# Nanobody substitutions against an Lrp/AsnC family regulator

A histidine, set beside a lysine on a helix and close to a loop carrying a proline and a tryptophan, marks this site on an Lrp/AsnC family transcriptional regulator from Thermoprotei. The binder is a 124-residue nanobody (VHH). All structures and binding effects described here come from computation, and only experiments could confirm them.

Target sequence, possibly one domain of the protein: MEAVLLINCIPGKEDEISQKLRTLPWVKVVYLVYGTYDIVVVIDVPTRDDLRTLVTKHIRGINGILSTTTLLVYERYEGLSV

Starting nanobody: EVQLVESGGGLVRAGGSLRLSCAASLRSSTLEILLMGWFRQDPGKEREFVAAIYFDLVGTSYPDSVKGRFTISKDNARNAVYLQMNNLKPEDTAVYYCAVLVYNDRTELNDWYWGQGTQVTVSS

Structure prediction before any mutation:
């Protein structure tokens, strides 16, 4: 199952937190972004229980994360242009 | 509140094998092991990831430098992890540190804890 996590963190910790996030299992990509959120993470995880454990203990447990929002993906389309 | 006991290092000739062991003791019921693994470090260099195994998830991880030669395994009941290192090369010579990522459900934070290290020396 695929999910997109929207993350806010303590200012200045974006790089540190992103390096920790990219080592986690099932993390496909970590984006550092401008705007309302600081970091966006795409995850492809085997089960809902695995997603819950990954998000609550492994991700939210990282010092400096202020909030996470989980968006469960119900459908994904690949772009056709290059 | 986390103690690591590691063993199994030593001197071996190139092409040989070693097995490292590490056991974690958690001194509070609020603590949970998320994963355990091994890092290695030569003097004056940065610590390099070697292997990890998850306790609360399914999975292992290895860098390309050791993939196929090293195998990590666990014993959940003993809070222990083992690293089987085969076909050792001189470049595998380093101090090997056991590491554990521990979640504290009271603080809702995780953090790394480190062993004192064990020397592995591979002679050519």
């Amino acid at each position: 199952m695929e999910a997109v996590l929207l993350i806010n963190c303590i200012p200045g910790k974006e790089d540190e937190i992103s390096q920790k996030l990219r080592t986690l299992p099932w993390v496909k990509v970590v984006y550092l972004v401008y705007g309302t959120y600081d970091i966006v993470v795409v995850i492809d995880v085997p089960t809902r229980d695995d997603l819950r454990t990954l998000v609550t203990k492994h991700i939210r447990g990282i010092n400096g994360i202020l909030s996470t929002t989980t968006l469960l993906v119900y459908e994904r389309y690949e772009g056709l242009s290059v | 509140e986390v103690q690591l006991v590691e063993s199994g290092g030593g001197l071996v000739r190139a092409g040989g094998s070693l097995r490292l062991s590490c056991a974690a003791s958690l001194r509070s019921s609020t603590l949970e092991i998320l994963l355990m693994g091994w890092f290695r470090q030569d003097p004056g260099k940065e610590r390099e990831f070697v292997a990890a195994i998850y306790f609360d998830l399914v999975g292992t991880s290895y860098p390309d430098s050791v993939k196929g030669r090293f195998t990590i395994s666990k014993d959940n009941a003993r809070n222990a992890v083992y690293l089987q290192m085969n076909n050792l090369k001189p470049e595998d010579t380093a101090v090997y540190y056991c590491a554990v990522l521990v979640y504290n459900d009271r603080t809702e934070l995780n953090d790394w804890y480190w062993g004192q290290g064990t020397q592995v020396t591979v002679s050519s």

Residues are numbered sequentially along each chain, without an antibody numbering scheme. Each variant is made from, and compared with, the best design so far, called the parent.

## L34A

L34A is predicted to leave binding about the same, so the parent stays. The binder's Leu34, in CDR1, lies against target Lys57 and His58, while alanine reaches only His58. Elsewhere, binder Leu35 and Tyr54 gain contacts with target Pro25 and binder Phe49 meets target Thr23, although CDR2 loses some contact with the helix. These gains may offset the shorter side chain.

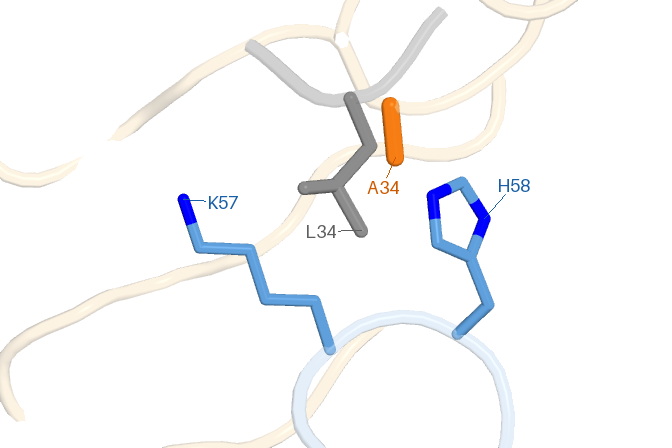
L34A beside target Lys57 and His58, with the old side chain in gray, the new one in orange and target residues in blue. Each close-up shows one of several predicted models, with close polar atoms joined by dashes; the description keeps to bonds found in a majority of the models.

## N110D

N110D is predicted to weaken binding greatly and is dropped. In CDR3, the binder's Asn110 hydrogen-bonds to the backbone of target Lys57 and His58, and rests against target Gly61 with a backbone-to-backbone hydrogen bond. The aspartate variant cannot be placed reliably. Aspartate has nearly the same shape but lacks the amide donor, so it probably confronts backbone carbonyls with a negative charge.

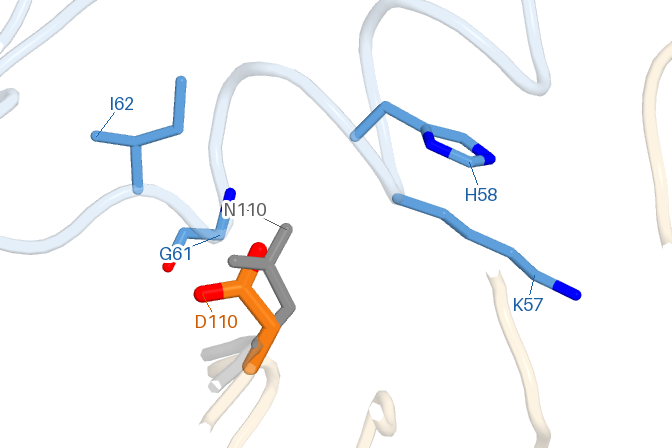
N110D with target Lys57, His58, Gly61 and Ile62.

## E32Q

Predicted binding hardly changes with E32Q, and the parent is retained. The binder's Glu32, in CDR1, forms a salt bridge with target Lys57. Glutamine still lies along that lysine and makes a hydrogen bond instead, which suggests that the charge pairing adds little.

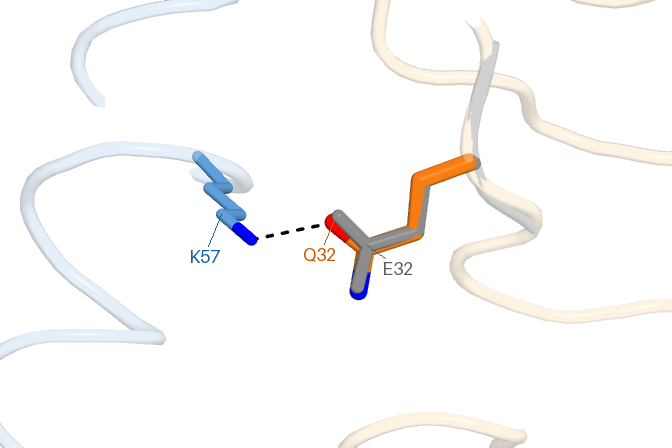
E32Q next to target Lys57.

## D56Y

The D56Y variant is predicted to bind worse and is not kept. The binder's Asp56, in CDR2, hydrogen-bonds to target His58 and touches both it and Thr53. With tyrosine, no dependable binding mode emerges. A bulky ring probably cannot reproduce the short polar link that a carboxylate makes to the histidine.

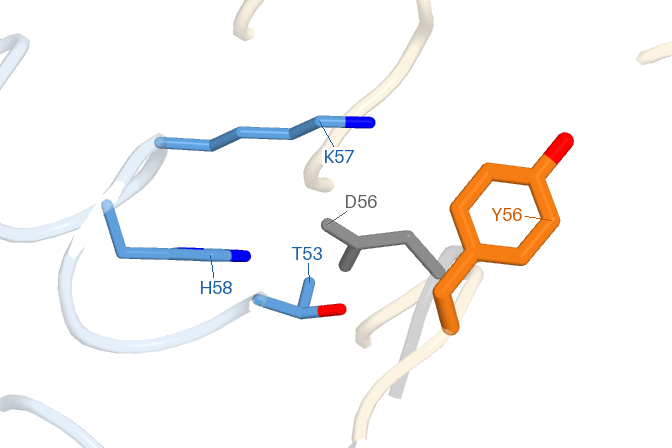
D56Y with target Thr53, Lys57 and His58.

## L57Y

L57Y makes no clear difference to predicted binding, leaving the parent in place. The binder's Leu57, in CDR2, sits against target Trp26, Thr53 and His58, whereas tyrosine lies against Asp50. Binder Tyr54 now reaches target Trp26 and binder Glu46 forms a salt bridge with target Arg22, while binder Glu32 and Asp56 lose packing contacts. The rearrangement appears to be an even trade.

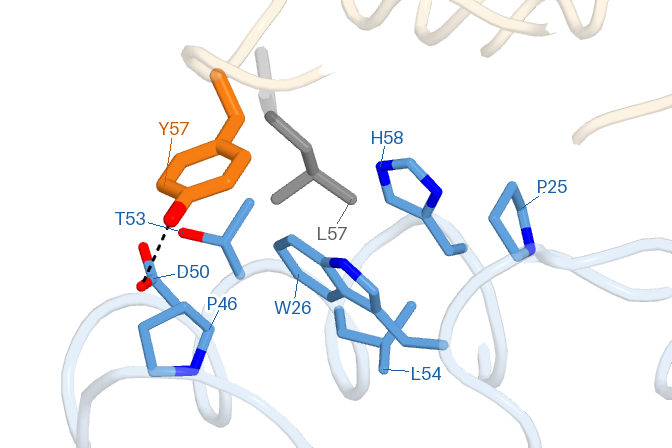
L57Y among target Trp26, Asp50, Thr53, Leu54 and His58.

## E32T/Y54A/L101W

Together, E32T/Y54A/L101W are predicted to strengthen binding, and this variant becomes the parent. Binder Thr32 gives up the salt bridge to target Lys57 and has no lasting contact. In CDR2, Tyr54 lay against target Pro25 and His58, and the alanine touches Trp26 instead. In CDR3, Trp101 reaches target Ile62, where leucine had no stable partner.

The nanobody also shifts, bringing its Leu35 onto target Pro25, its framework Phe49 onto Thr23 and its Leu57 onto Asp50. Removing the tyrosine ring may allow a closer seat on the loop, but this variant cannot separate the three substitutions.

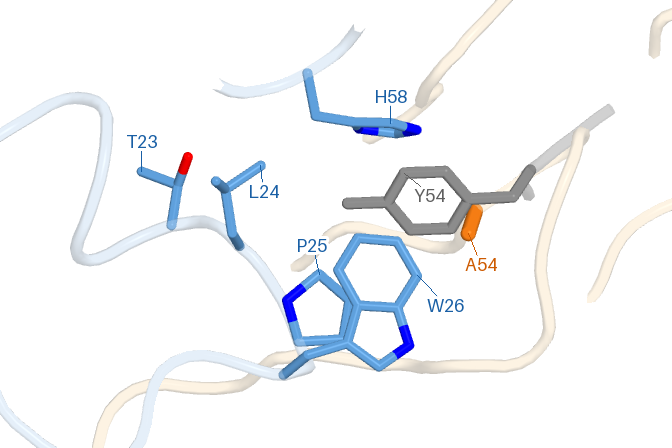
Y54A with target Pro25, Trp26 and His58.

## W112Y

W112Y is predicted to bind better still and is carried forward. The binder's Trp112 only grazes target Lys20, while tyrosine settles against it. Binder Leu35 gains target Leu24, and binder Trp101 loses target Ile62. The smaller ring may fit more easily along the lysine's hydrocarbon stem.

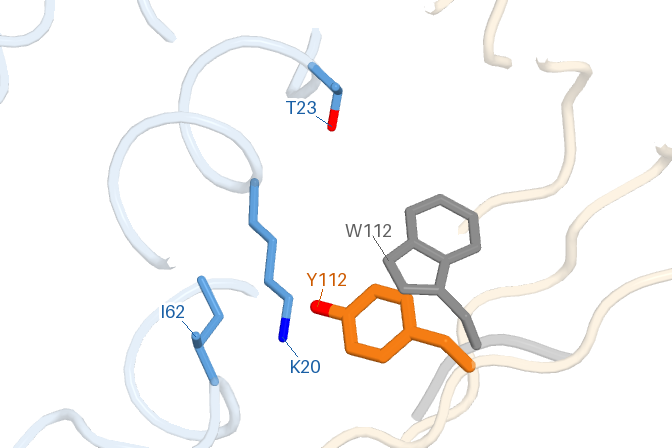
W112Y near target Lys20, Thr23 and Ile62.

## D56S/L57F/L109W

A large loss of binding is predicted for D56S/L57F/L109W, which is discarded. In the parent, binder Asp56 hydrogen-bonds to target His58, binder Leu57 nestles among target Trp26, Asp50, Thr53 and Leu54, and binder Leu109 in CDR3 brushes target Gly61. The variant has no trustworthy placement. Losing the carboxylate or crowding the interface with larger rings could be responsible, and no single substitution can be blamed.

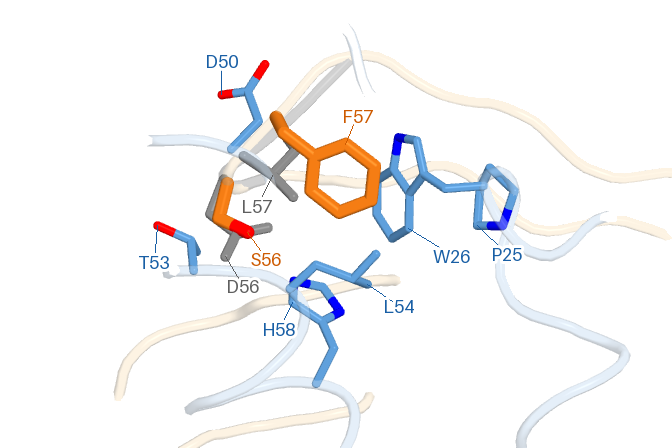
L57F and D56S laid onto the parent's pose, with target Trp26, Asp50, Thr53, Leu54 and His58.

## L57Y

On the current parent, L57Y is predicted to weaken binding and is set aside. The binder's tyrosine keeps target Trp26 and Leu54, gives up Asp50 and Thr53, and gains His58 and Pro25, including a hydrogen bond to the proline backbone. However, binder Asn110 loses its bond to the backbone of target Lys57, and binder Ala54 and Leu35 lose Trp26 and Leu24, respectively. The same substitution is neutral in the starting design, so the shifted pose may leave less room for a ring.

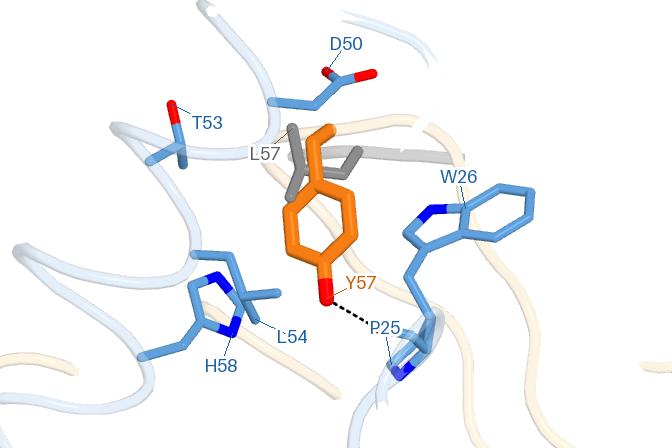
L57Y with target Pro25, Trp26, Leu54 and His58.

## W101L

Restoring leucine with W101L is predicted to improve binding, giving a new parent. The binder's Trp101 by now only skims target Thr23, and leucine makes no persistent contact. Binder Leu35 loses target Leu24 and binder Tyr112 loses target Lys20, so the contacts do not explain the gain. The tryptophan is evidently dispensable in this background.

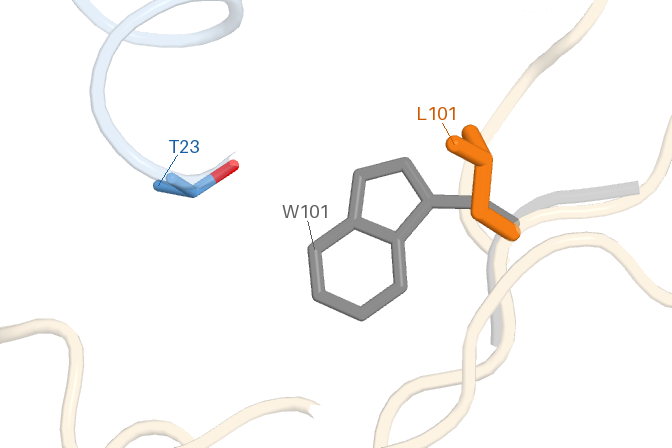
W101L near target Thr23.

## L35F/L57Y/V58H

L35F/L57Y/V58H is predicted to bind far worse and is rejected. In CDR1, binder Leu35 spans target Pro25 and His58, but phenylalanine lies against Leu24 and Pro25. Binder Tyr57 keeps target Trp26 and Asp50 and trades Thr53 and Leu54 for His58. The backbone hydrogen bond from binder Val58 to target Trp26 disappears, and the new histidine only grazes target Pro46 and Asp50.

Binder Phe49 and Ser61 also let go of target Thr23. Despite some gains elsewhere, the three larger side chains together seem to unseat the nanobody from this stretch of the target.

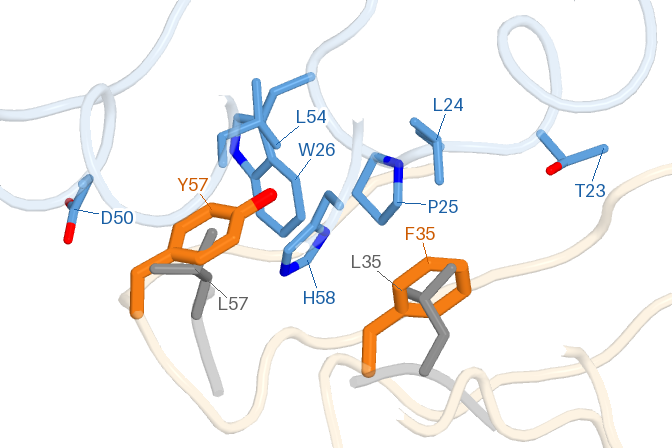
L57Y and L35F with target Leu24, Pro25, Trp26, Asp50 and His58.

## L35F

By itself, L35F is predicted to weaken binding sharply, so the parent stands. Binder Leu35 fits against target Pro25 and His58, whereas the phenylalanine variant finds no convincing arrangement on the target. The space is probably too tight for a rigid ring, and this substitution could account for much of the preceding loss.

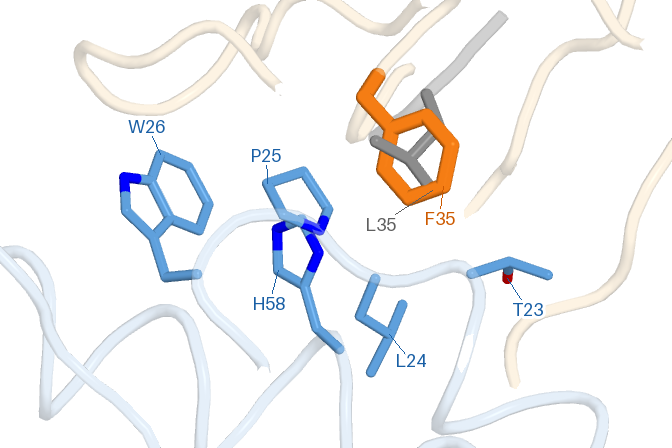
L35F with target Leu24, Pro25, Trp26 and His58.

## L35Q

With L35Q, the nanobody is predicted to bind about as well as the parent, which is retained. The binder's glutamine exchanges leucine's contacts with target Pro25 and His58 for a hydrogen bond to the Thr23 backbone. Binder Leu57 picks up both vacated residues, although it and binder Ala54 and Ser61 lose other contacts. Position 35 thus seems more sensitive to bulk and shape than to polarity.

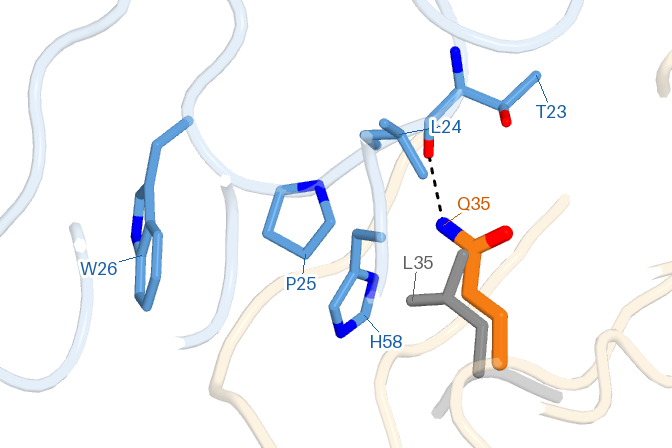
L35Q with target Thr23, Pro25 and His58.

## D56T

D56T is predicted to weaken binding and goes no further. Binder Asp56 hydrogen-bonds to target His58, while threonine makes only glancing contact with His58 and Thr53. Binder Leu57 gains contact with the histidine, apparently without compensating. As with tyrosine here, a hydroxyl seems a poor stand-in for the carboxylate.

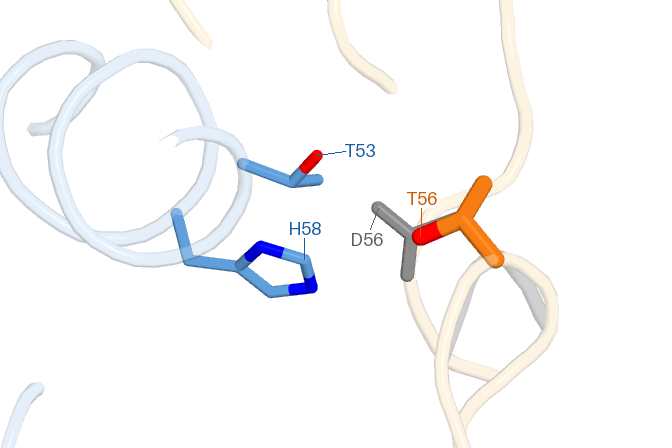
D56T beside target Thr53 and His58.

## L34D

Much weaker binding is predicted for L34D, and the parent is unchanged. Binder Leu34 covers target Lys57 and His58, and with aspartate the complex cannot be modelled with confidence. Since alanine is tolerated in the starting design, the likely problem is burying a charge more than losing size. A nearby lysine does not guarantee a useful salt bridge.

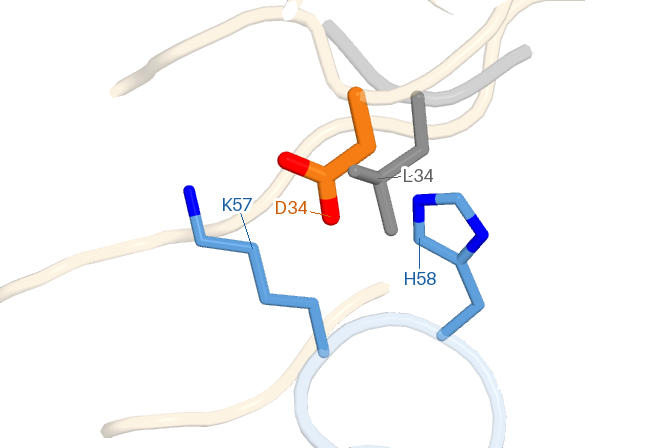
L34D beside target Lys57 and His58.

## T32E/L35F/L57Y

The T32E/L35F/L57Y variant is predicted to bind much worse and is dropped. Binder Glu32 restores the salt bridge to target Lys57 that threonine lacks. Binder Phe35 leaves target His58 and lies along Leu24, Pro25 and Trp26. Binder Tyr57 hydrogen-bonds to target Trp26 and keeps Asp50, but loses Thr53 and Leu54.

Meanwhile, binder Phe49 and Ser61 lose target Thr23, and binder Val58 loses its backbone bond to Trp26. Both aromatic substitutions are unfavorable on their own in the shifted pose, and the salt bridge does not rescue the pair.

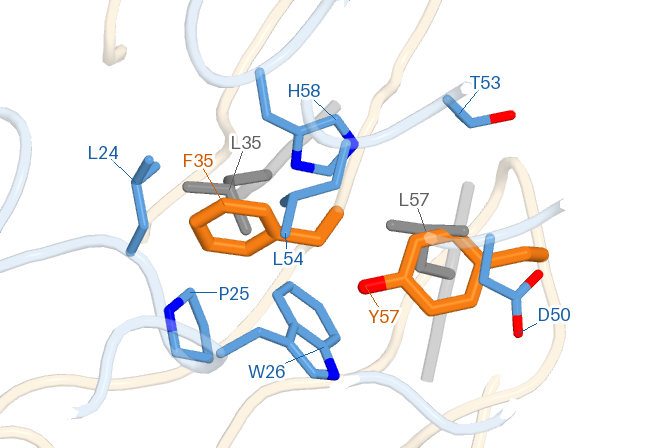
L57Y and L35F with target Leu24, Pro25, Trp26, Asp50 and His58.

## A54L

A54L is predicted to reduce binding and is not adopted. Binder Ala54 touches target Trp26, and leucine adds Pro25. However, binder Leu35 loses both target Pro25 and His58, suggesting that the larger side chain displaces its neighbor. This is consistent with, though not proof of, a benefit from removing the original tyrosine.

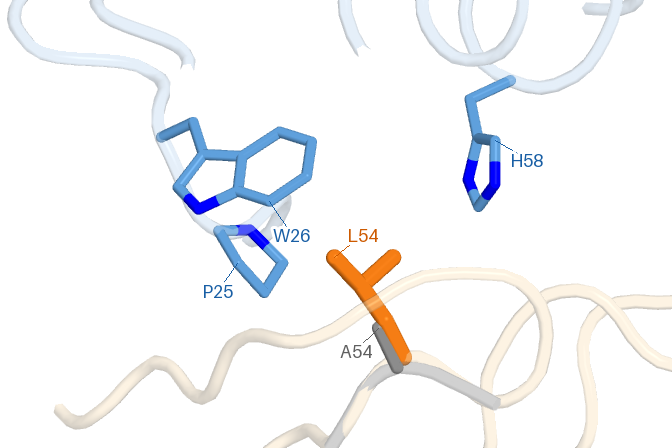
A54L with target Pro25, Trp26 and His58.

## L34N/G59I/S61F

L34N/G59I/S61F is predicted to weaken binding severely, and the parent is kept. In the parent, binder Leu34 rests on target Lys57 and His58. In CDR2, Gly59 lightly touches target Pro25 and Trp26, while Ser61 lies against Pro25 and hydrogen-bonds to the Thr23 backbone. The variant yields no reliable complex. Added bulk against the loop, the lost hydroxyl or polarity at position 34 could each contribute.

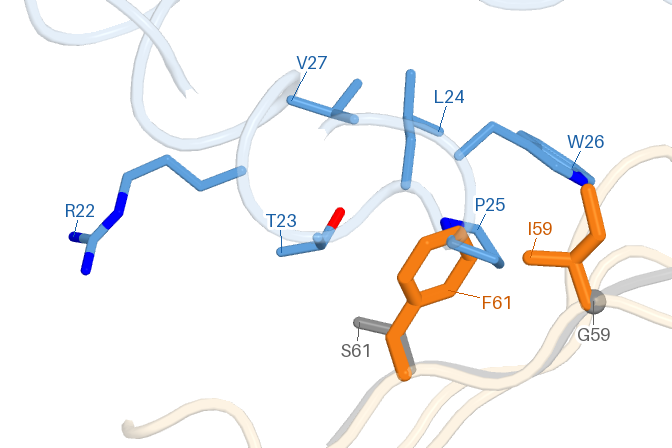
S61F and G59I laid onto the parent's pose, with target Thr23, Leu24, Pro25 and Trp26.

## The resulting design

The best design overall carries E32T/Y54A/W112Y. It is predicted to bind far better than the starting nanobody, and its interface is modelled with confidence.

Final sequence: EVQLVESGGGLVRAGGSLRLSCAASLRSSTLTILLMGWFRQDPGKEREFVAAIAFDLVGTSYPDSVKGRFTISKDNARNAVYLQMNNLKPEDTAVYYCAVLVYNDRTELNDYYWGQGTQVTVSS

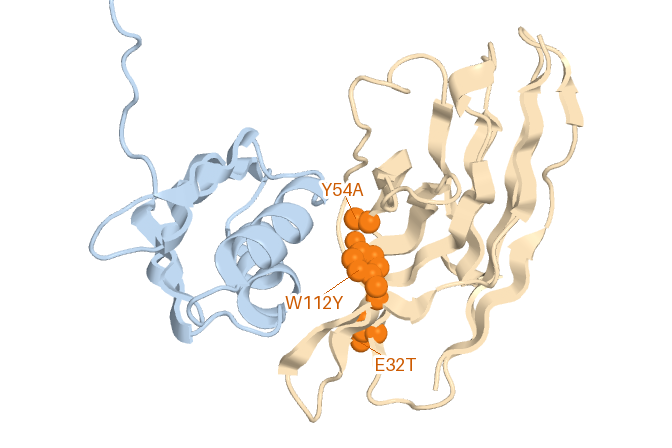
The whole final complex, with the target in pale blue, the binder in pale orange and the side chains that differ from the start as orange spheres.

## What this target wants from a binder

Along the target's helix, the predictions favor precise polar contacts: an asparagine at binder position 110 for the backbone around Lys57, His58 and Gly61, and an aspartate at binder position 56 for His58. Binder position 34 suits a nonpolar side chain, with leucine covering Lys57 and His58. Binder Tyr103 also rests on Lys57 but remains untested. A salt bridge from binder position 32 to that lysine appears optional.

Around the target's Pro25 and Trp26, the predictions favor modest side chains. On the binder, these are alanine at 54, leucine or glutamine at 35, and leucine at 57, which reaches from Trp26 to the helix. The binder's Val58 hydrogen-bonds through its backbone to Trp26, and its Ser61 and Phe49 hold Thr23, although none of these three is varied alone. At the margins, tyrosine at 112 and leucine at 101 are each preferred to tryptophan.

The predictions argue against aspartate at binder positions 34 and 110, replacing Asp56, and added bulk at 54, at 57 and especially as an aromatic ring at 35. A larger side chain often makes new contacts here while costing its neighbors theirs.